# A nanobody against a DsrE/DsrF-like protein

The target is a DsrE/DsrF-like family protein from Bacillota. The site the nanobody addresses consists largely of loops, bordered by parts of strands and helices.

Target sequence: MKVLFHVVELDKWEATLSNARDILQNDDDAVIEVIVMSKAASLFGGYSGYNFEGLFGNPRIRFTIGETALQENNLDKNMLPNGIFIEKSAITKMARLQNEGYAYIRL

Starting nanobody: EVQLVESGGGLVQPGRSLTLSCAASGFTVSTDAAGWYRQAPGKQRELVAAIKGDYTRYADSVKGRFTISRDNAKNSIYLQMNSLRPEDTALYYCAAIVERGGAKVYWGQGTQVTVSS

Folding the sequences together gives this model.
């Protein structure tokens, strides 16, 4: 199972992690891409108190931010936590993942 | 074809050490994400340690006791387990995430680690 979570709204973060954990627990073959856009990208700006619920660094789940979202949130890519993936075009990445058979989910 | 073969499990006393090995074929460990998971009886499979490039990550329960490493020449991943406790008893799995037209998880068959007096 291949799953793409599209996160645009910051208040959807906890629900996204909870459902991602559920998928990983119920399907050993599941891989997850979490693409964070717009205001939700502020999660990577050194904001304390946000929890990845032990998922950050798990090889079965990948956290990705687009360059546009970095610019919109005044984020320097060199200040991102190690292990965050950066895409030149988040929308292009989402389209490619769906063409590769990823199920699209936006909560 | 991608294959992962774990070795190094066994029965050990509390406080002792073990090294687990995972020999990989069909992909290169230097570029893909990999890790160790474990599953105790009646529990769900959980991440123990992960590596991608120079980045490593550990479960809180093993931080400071376990170390993941990679040997690119042998195309292998290791888990050094120190100060073993009875709660570390589990079937340990090597996993790799290989990107070939999307991400795919590959699992080894597992190696049993039993920590008991």
């Amino acid at each position: 199972m291949k799953v793409l979570f599209h996160v645009v709204e910051l208040d959807k973060w906890e629900a996204t992690l909870s459902n991602a954990r559920d998928i990983l627990q119920n399907d050993d073959d599941a891989v997850i891409e979490v693409i964070v856009m717009s205001k939700a990208a502020s999660l990577f700006g050194g904001y304390s108190g946000y929890n990845f619920e032990g998922l950050f660094g798990n090889p079965r789940i990948r956290f990705t931010i687009g360059e546009t979202a970095l610019q919109e949130n005044n984020l320097d890519k060199n200040m991102l936590p190690n292990g965050i993936f950066i895409e030149k075009s988040a929308i292009t990445k989402m389209a490619r993942l769906q063409n590769e058979g990823y199920a699209y989910i936006r909560l | 074809e991608v294959q992962l073969v774990e070795s190094g499990g066994g029965l050990v006393q509390p406080g002792r050490s073990l090294t687990l090995s995972c020999a990989a074929s069909g992909f290169t460990v230097s570029t893909d994400a990999a890790g160790w998971y474990r599953q105790a009886p009646g529990k769900q499979r959980e991440l123990v340690a992960a590596i991608k490039g120079d980045y490593t990550r550990y479960a809180d329960s093993v931080k400071g006791r376990f170390t993941i490493s990679r040997d690119n020449a042998k195309n292998s991943i290791y888990l050094q387990m120190n100060s073993l406790r009875p709660e570390d008893t589990a079937l340990y799995y090597c996993a790799a995430i290989v990107e070939r037209g999307g991400a795919k998880v590959y699992w080894g068959q597992g190696t049993q680690v039993t920590v008991s007096s």

Residues are numbered sequentially along each chain, not by an antibody scheme. In the starting model, the nanobody's CDR loops and framework surround the target loop from Phe56 to Arg60, while CDR3 also reaches toward target Lys2 and Tyr102. All structures here are models, and every change in binding is a computed estimate that no experiment has checked.

## CDR3 along the target surface

Trial 1 makes the edit Gly101Ala, and computed binding goes down. The binder's glycine forms a backbone hydrogen bond to target Lys2, whereas the alanine variant cannot be placed reliably on the target. Alanine has the same backbone groups, so the contact alone does not explain the loss.

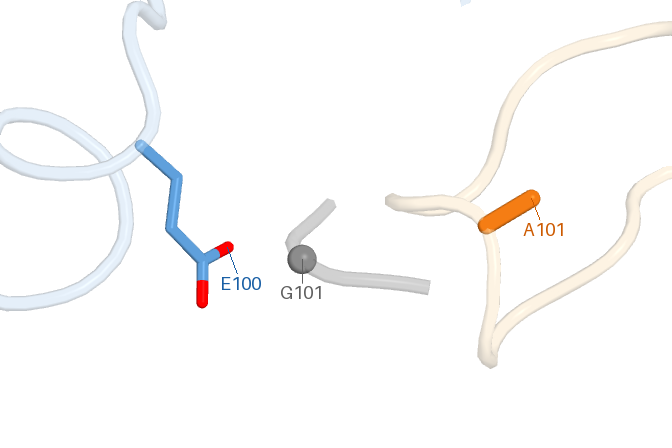
Gly101Ala near target Glu100, with the old residue in gray, the new one in orange and the target in blue. Here and below, any dashes link polar atoms that lie close in one sampled model; the discussion ignores those that don't recur across predictions.

With Ile97Pro in trial 2, computed binding goes down sharply. Binder Ile97 rests against target Pro59 and Arg60, and with proline no dependable arrangement emerges. Proline has less reach and restricts the backbone, so it may both remove packing and distort the base of CDR3.

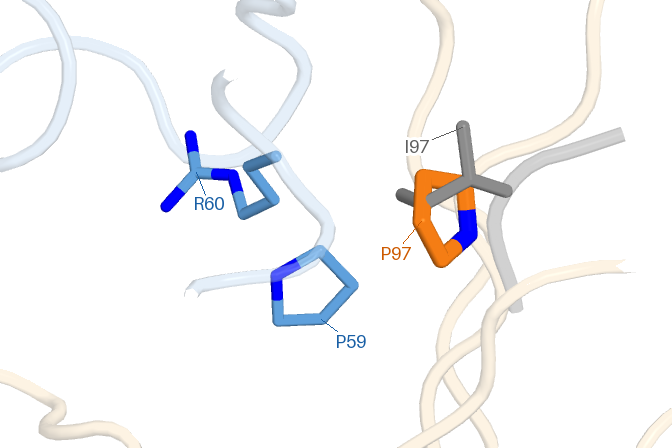
Ile97Pro, overlaid on the earlier pose, beside target Pro59 and Arg60.

## CDR2 and CDR3 around the target loops

Trial 3, Tyr55Phe, leaves computed binding about level. In CDR2, the tyrosine lies against target Gly57 and Asn82. Phenylalanine only grazes Asn82, and binder Trp107 loses its contact with target Arg60. The hydroxyl appears to contribute little, and the edit is not kept.

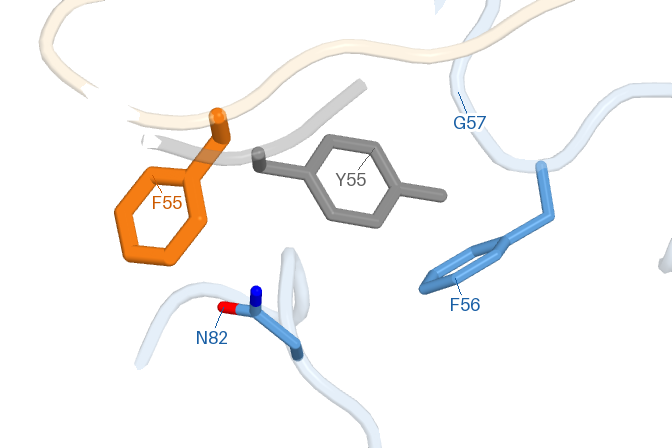
Tyr55Phe with target Phe56, Gly57 and Asn82.

In trial 4, Ala50Thr sends computed binding far down. The alanine's methyl group, in CDR2, meets target Pro59, while the threonine variant has no trustworthy placement. A branched, polar side chain probably fits poorly so close to the proline ring.

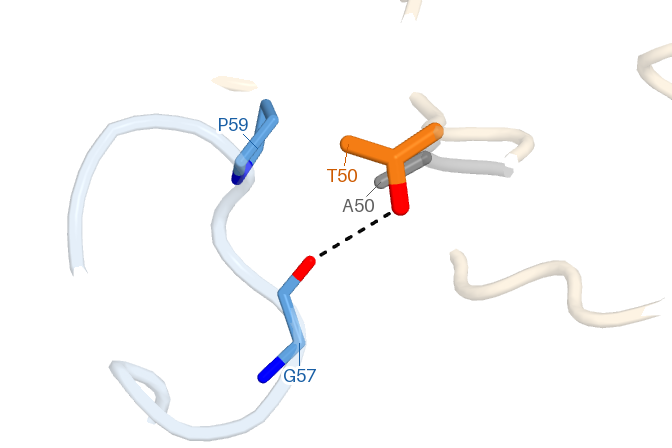
Ala50Thr beside target Gly57 and Pro59.

Trial 5 tries Val105Phe, and computed binding drops steeply. This CDR3 valine nestles among target Asp29, Val31 and Arg60. The modeled complex becomes uncertain with phenylalanine, plausibly because the ring needs more room than these neighbors leave.

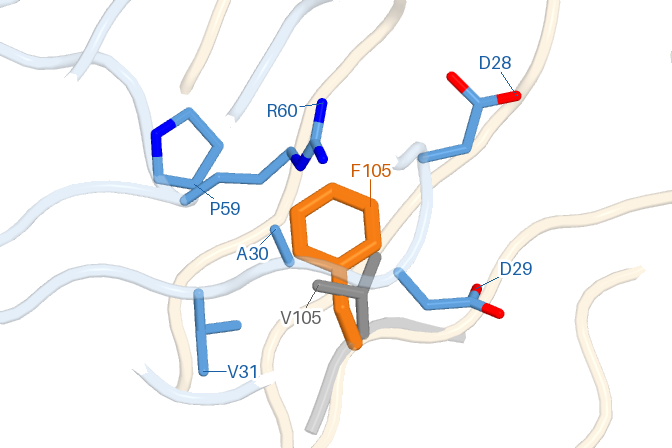
Val105Phe, overlaid on the earlier pose, among target Asp29, Val31 and Arg60.

## CDR2 facing target Phe56 and Phe85

Lys52Arg, in trial 6, takes computed binding up. Both side chains lie against target Phe85, but arginine adds a hydrogen bond to the backbone of target Gly83. Its flat guanidinium group can both rest on an aromatic ring and donate hydrogen bonds, which may explain the gain. This variant becomes the best design so far.

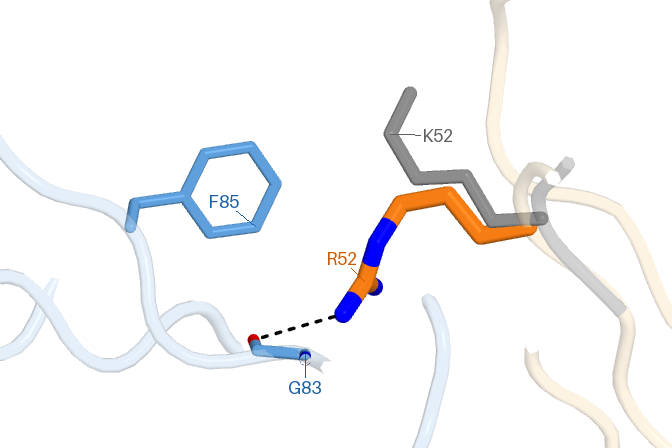
Lys52Arg with target Gly83 and Phe85.

Trial 7 adds Arg57Leu, and computed binding goes up. The binder's arginine touches target Phe56 and Gly57 and hydrogen-bonds to the Phe56 backbone. Leucine gives up that bond and sits against target Gly57 and Asn58.

Elsewhere, binder Tyr37 switches its hydrogen bond from target Asn58 to Arg60, binder Arg45 gains packing against target Asp28, and binder Arg52 bonds to the target's Asn58 backbone. The benefit may therefore come from a wider resettling of the interface. Leu57 is carried forward with Arg52.

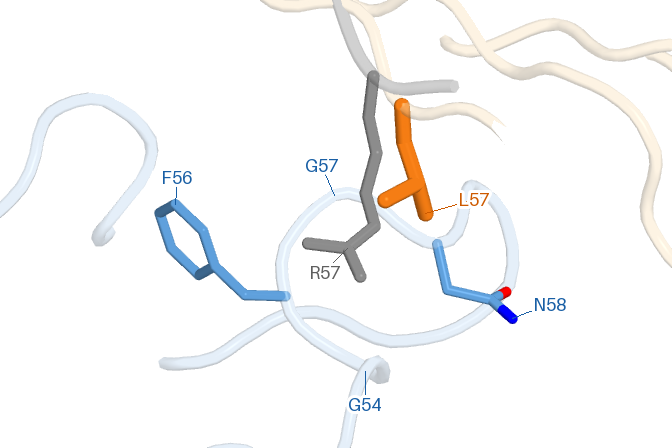
Arg57Leu beside target Phe56, Gly57 and Asn58.

After Tyr55Leu in trial 8, computed binding rises. In the best design so far, the tyrosine contacts target Phe56 and Gly57, and leucine meets the same pair, so the contacts do not explain the gain. Since phenylalanine makes little difference in the starting design, leucine's shape may matter more than removal of the hydroxyl. Leu55 joins the retained edits.

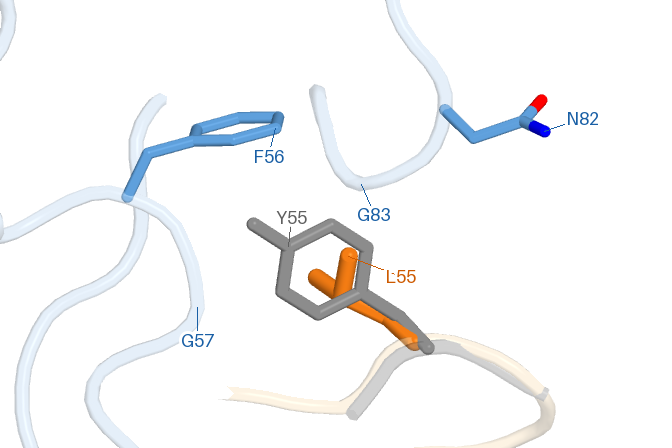
Tyr55Leu with target Phe56, Gly57, Asn82 and Gly83.

Trial 9 is Arg52Gly, and computed binding goes down by a wide margin. At this stage the arginine's one consistent partner is target Phe85, and glycine holds no lasting contact. Binder Gln44 gains packing against target Gln25, but binder Tyr37, Arg45 and Leu57 each lose an interaction. The long side chain may help position the whole nanobody.

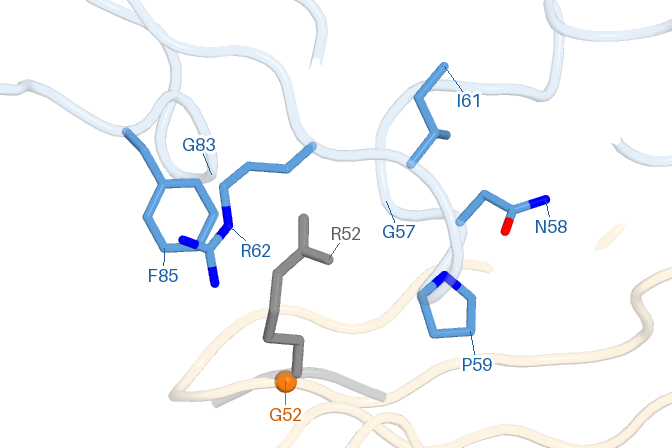
Arg52Gly near target Pro59, Gly83 and Phe85.

## CDR3 between target Asp29 and Arg60

With Val105Tyr in trial 10, computed binding falls a long way. The valine now contacts target Asp29 and Arg60, and the tyrosine variant finds no convincing position. As with phenylalanine, crowding by the ring is a likely cause.

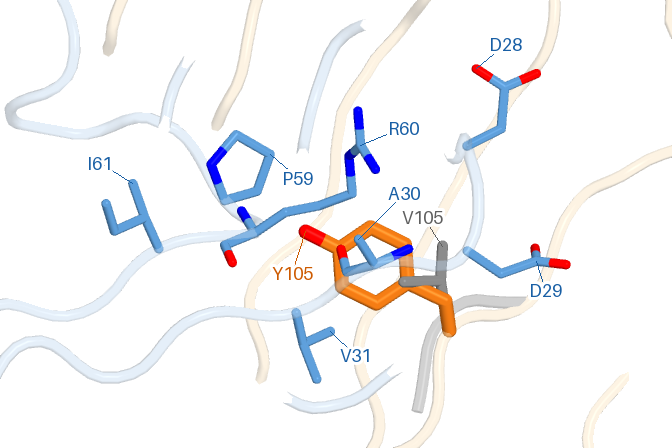
Val105Tyr, overlaid on the earlier pose, among target Asp29, Val31 and Arg60.

Val105Thr, in trial 11, also brings computed binding far down. Valine's fit against target Asp29 and Arg60 gives way to an ill-defined complex. Threonine is nearly the same shape, with a hydroxyl replacing a methyl group, so this position seems to need nonpolar character as well as modest size.

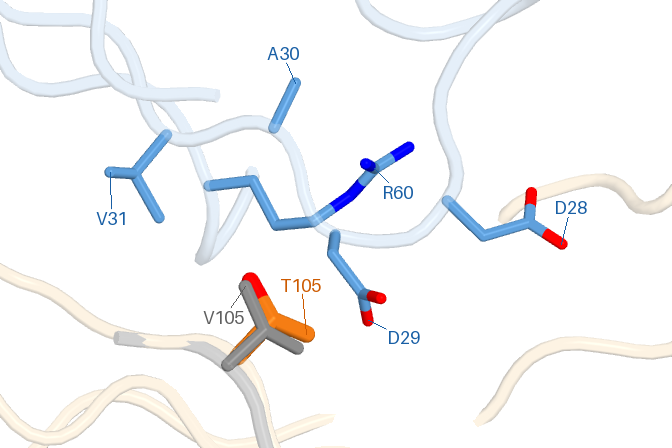
Val105Thr with target Asp28, Asp29, Val31 and Arg60.

## CDR1 and CDR2 near target Pro59 and Phe85

Trial 12 introduces Arg52Tyr, and computed binding goes down markedly. Tyrosine preserves the arginine's contact with target Phe85. Binder Tyr37 moves its hydrogen bond from target Arg60 back to Asn58, although it gains packing against Arg60. Touching Phe85 is apparently not enough, and arginine's charge or flexibility may also count.

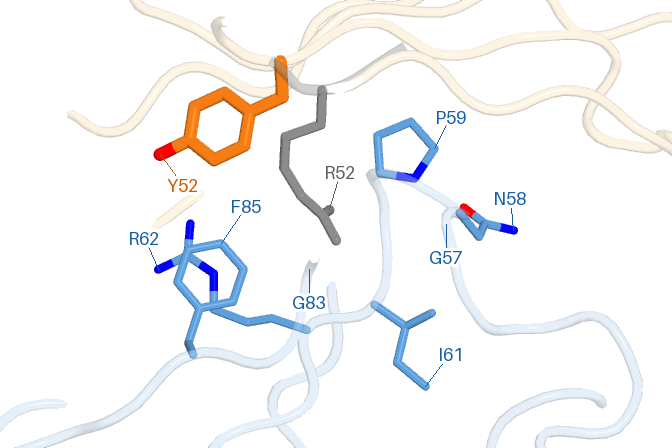
Arg52Tyr near target Pro59, Arg62 and Phe85.

In trial 13, Ala33Arg lowers computed binding. The CDR1 alanine touches target Pro59. Arginine keeps that contact and adds a hydrogen bond to the proline's backbone, but brings its positive charge close to target Arg62. Binder Leu55 and Leu57 also lose contact with target Gly57 and Asn58, respectively. Repulsion and looser packing probably outweigh the new bond.

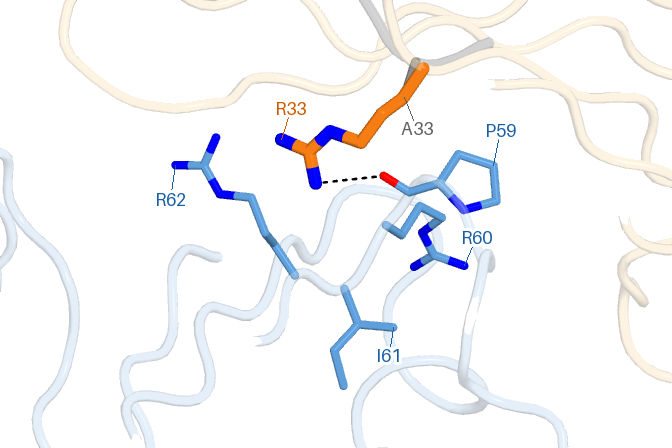
Ala33Arg beside target Pro59, Arg60, Ile61 and Arg62.

Trial 14 makes the edit Arg52Ile, and computed binding drops heavily. Isoleucine meets target Gly57 instead of Phe85, binder Tyr37 loses its bond to target Arg60, and binder Leu55 and Leu57 both lose some packing. A shorter, branched side chain seems unable to supply arginine's reach.

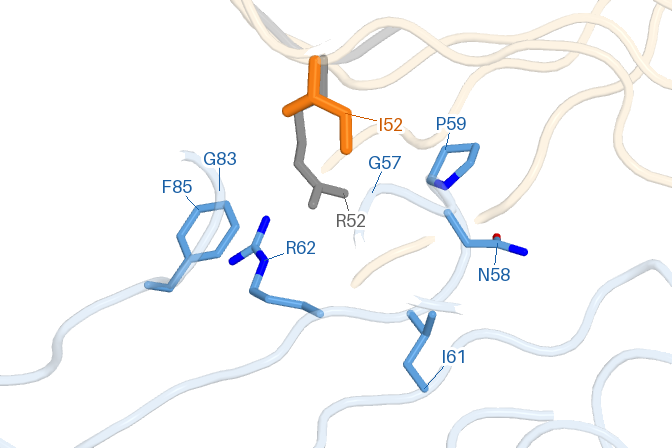
Arg52Ile with target Gly57, Pro59 and Phe85.

## The tip and base of CDR3

With Gly101Asn in trial 15, computed binding is essentially unchanged. Asparagine retains the backbone hydrogen bond to target Lys2. Glycine is thus not indispensable, and simple lack of room is unlikely to explain the alanine result. The best design so far keeps Gly101.

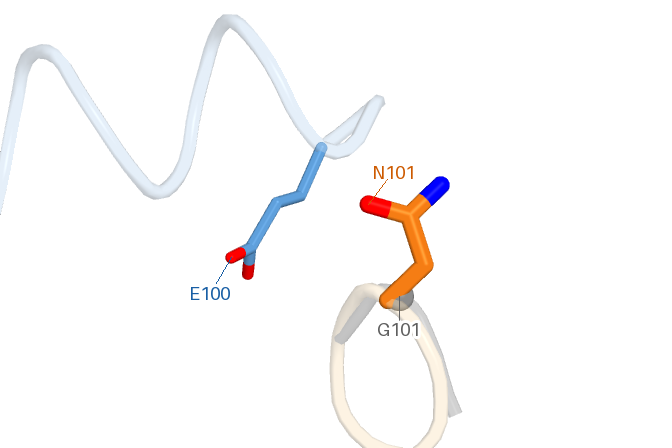
Gly101Asn near target Glu100.

Ile97Asp, in trial 16, drives computed binding far down. Isoleucine covers target Pro59 and Arg60, whereas the aspartate variant has no reliable docked position. Although aspartate could in principle pair with Arg60, this result and the proline one suggest that the site depends on a substantial nonpolar side chain.

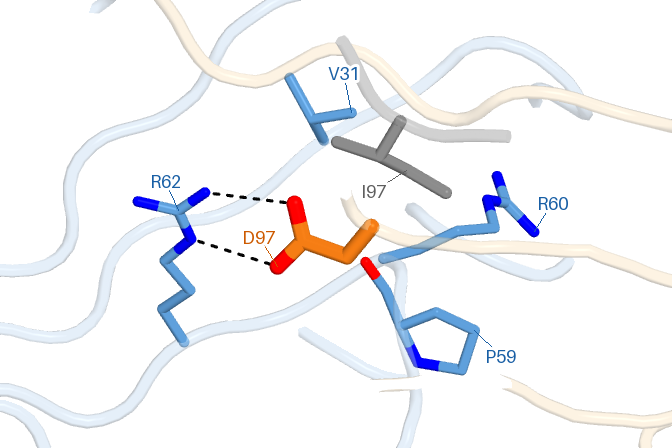
Ile97Asp among target Val31, Pro59, Arg60 and Arg62.

## The whole interface

The best design overall carries Lys52Arg + Tyr55Leu + Arg57Leu, all in CDR2. Its computed binding is far above that of the start, and its interface is predicted with moderate confidence.

Final nanobody: EVQLVESGGGLVQPGRSLTLSCAASGFTVSTDAAGWYRQAPGKQRELVAAIRGDLTLYADSVKGRFTISRDNAKNSIYLQMNSLRPEDTALYYCAAIVERGGAKVYWGQGTQVTVSS

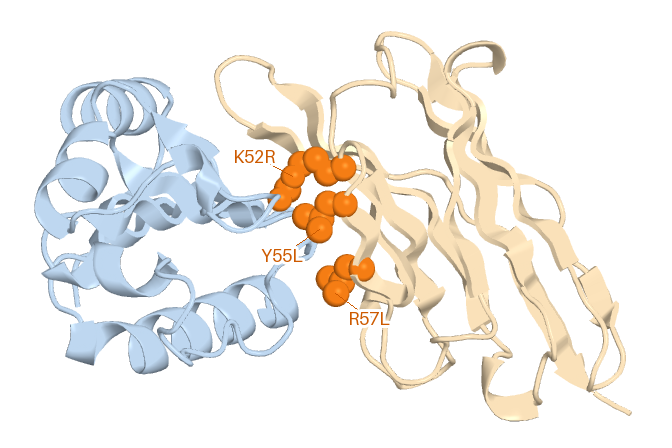
The final complex, with the target in pale blue, the binder in pale orange and the side chains changed by Lys52Arg + Tyr55Leu + Arg57Leu as orange spheres.

The predictions favor a close, largely nonpolar fit around target Pro59 and Arg60, supplied by binder Ala33, Tyr37, Leu47, Ala50, Ile97 and Val105. In CDR2 they favor arginine at 52, against target Phe85, and leucines at 55 and 57, along target Phe56 to Asn58. Binder position 101 accepts glycine or asparagine but fares worse with alanine. Modeled salt bridges join binder Arg45 to target Asp28 and binder Glu99 to target Arg62, though no trial tests them.

On the binder, the predictions argue for keeping 33 and 50 small, 97 hydrophobic, and 105 compact and nonpolar. They weigh against aromatic rings at 105, threonine at 50 or 105, proline or aspartate at 97, giving up Arg52, and placing a positive charge beside the target's Arg62.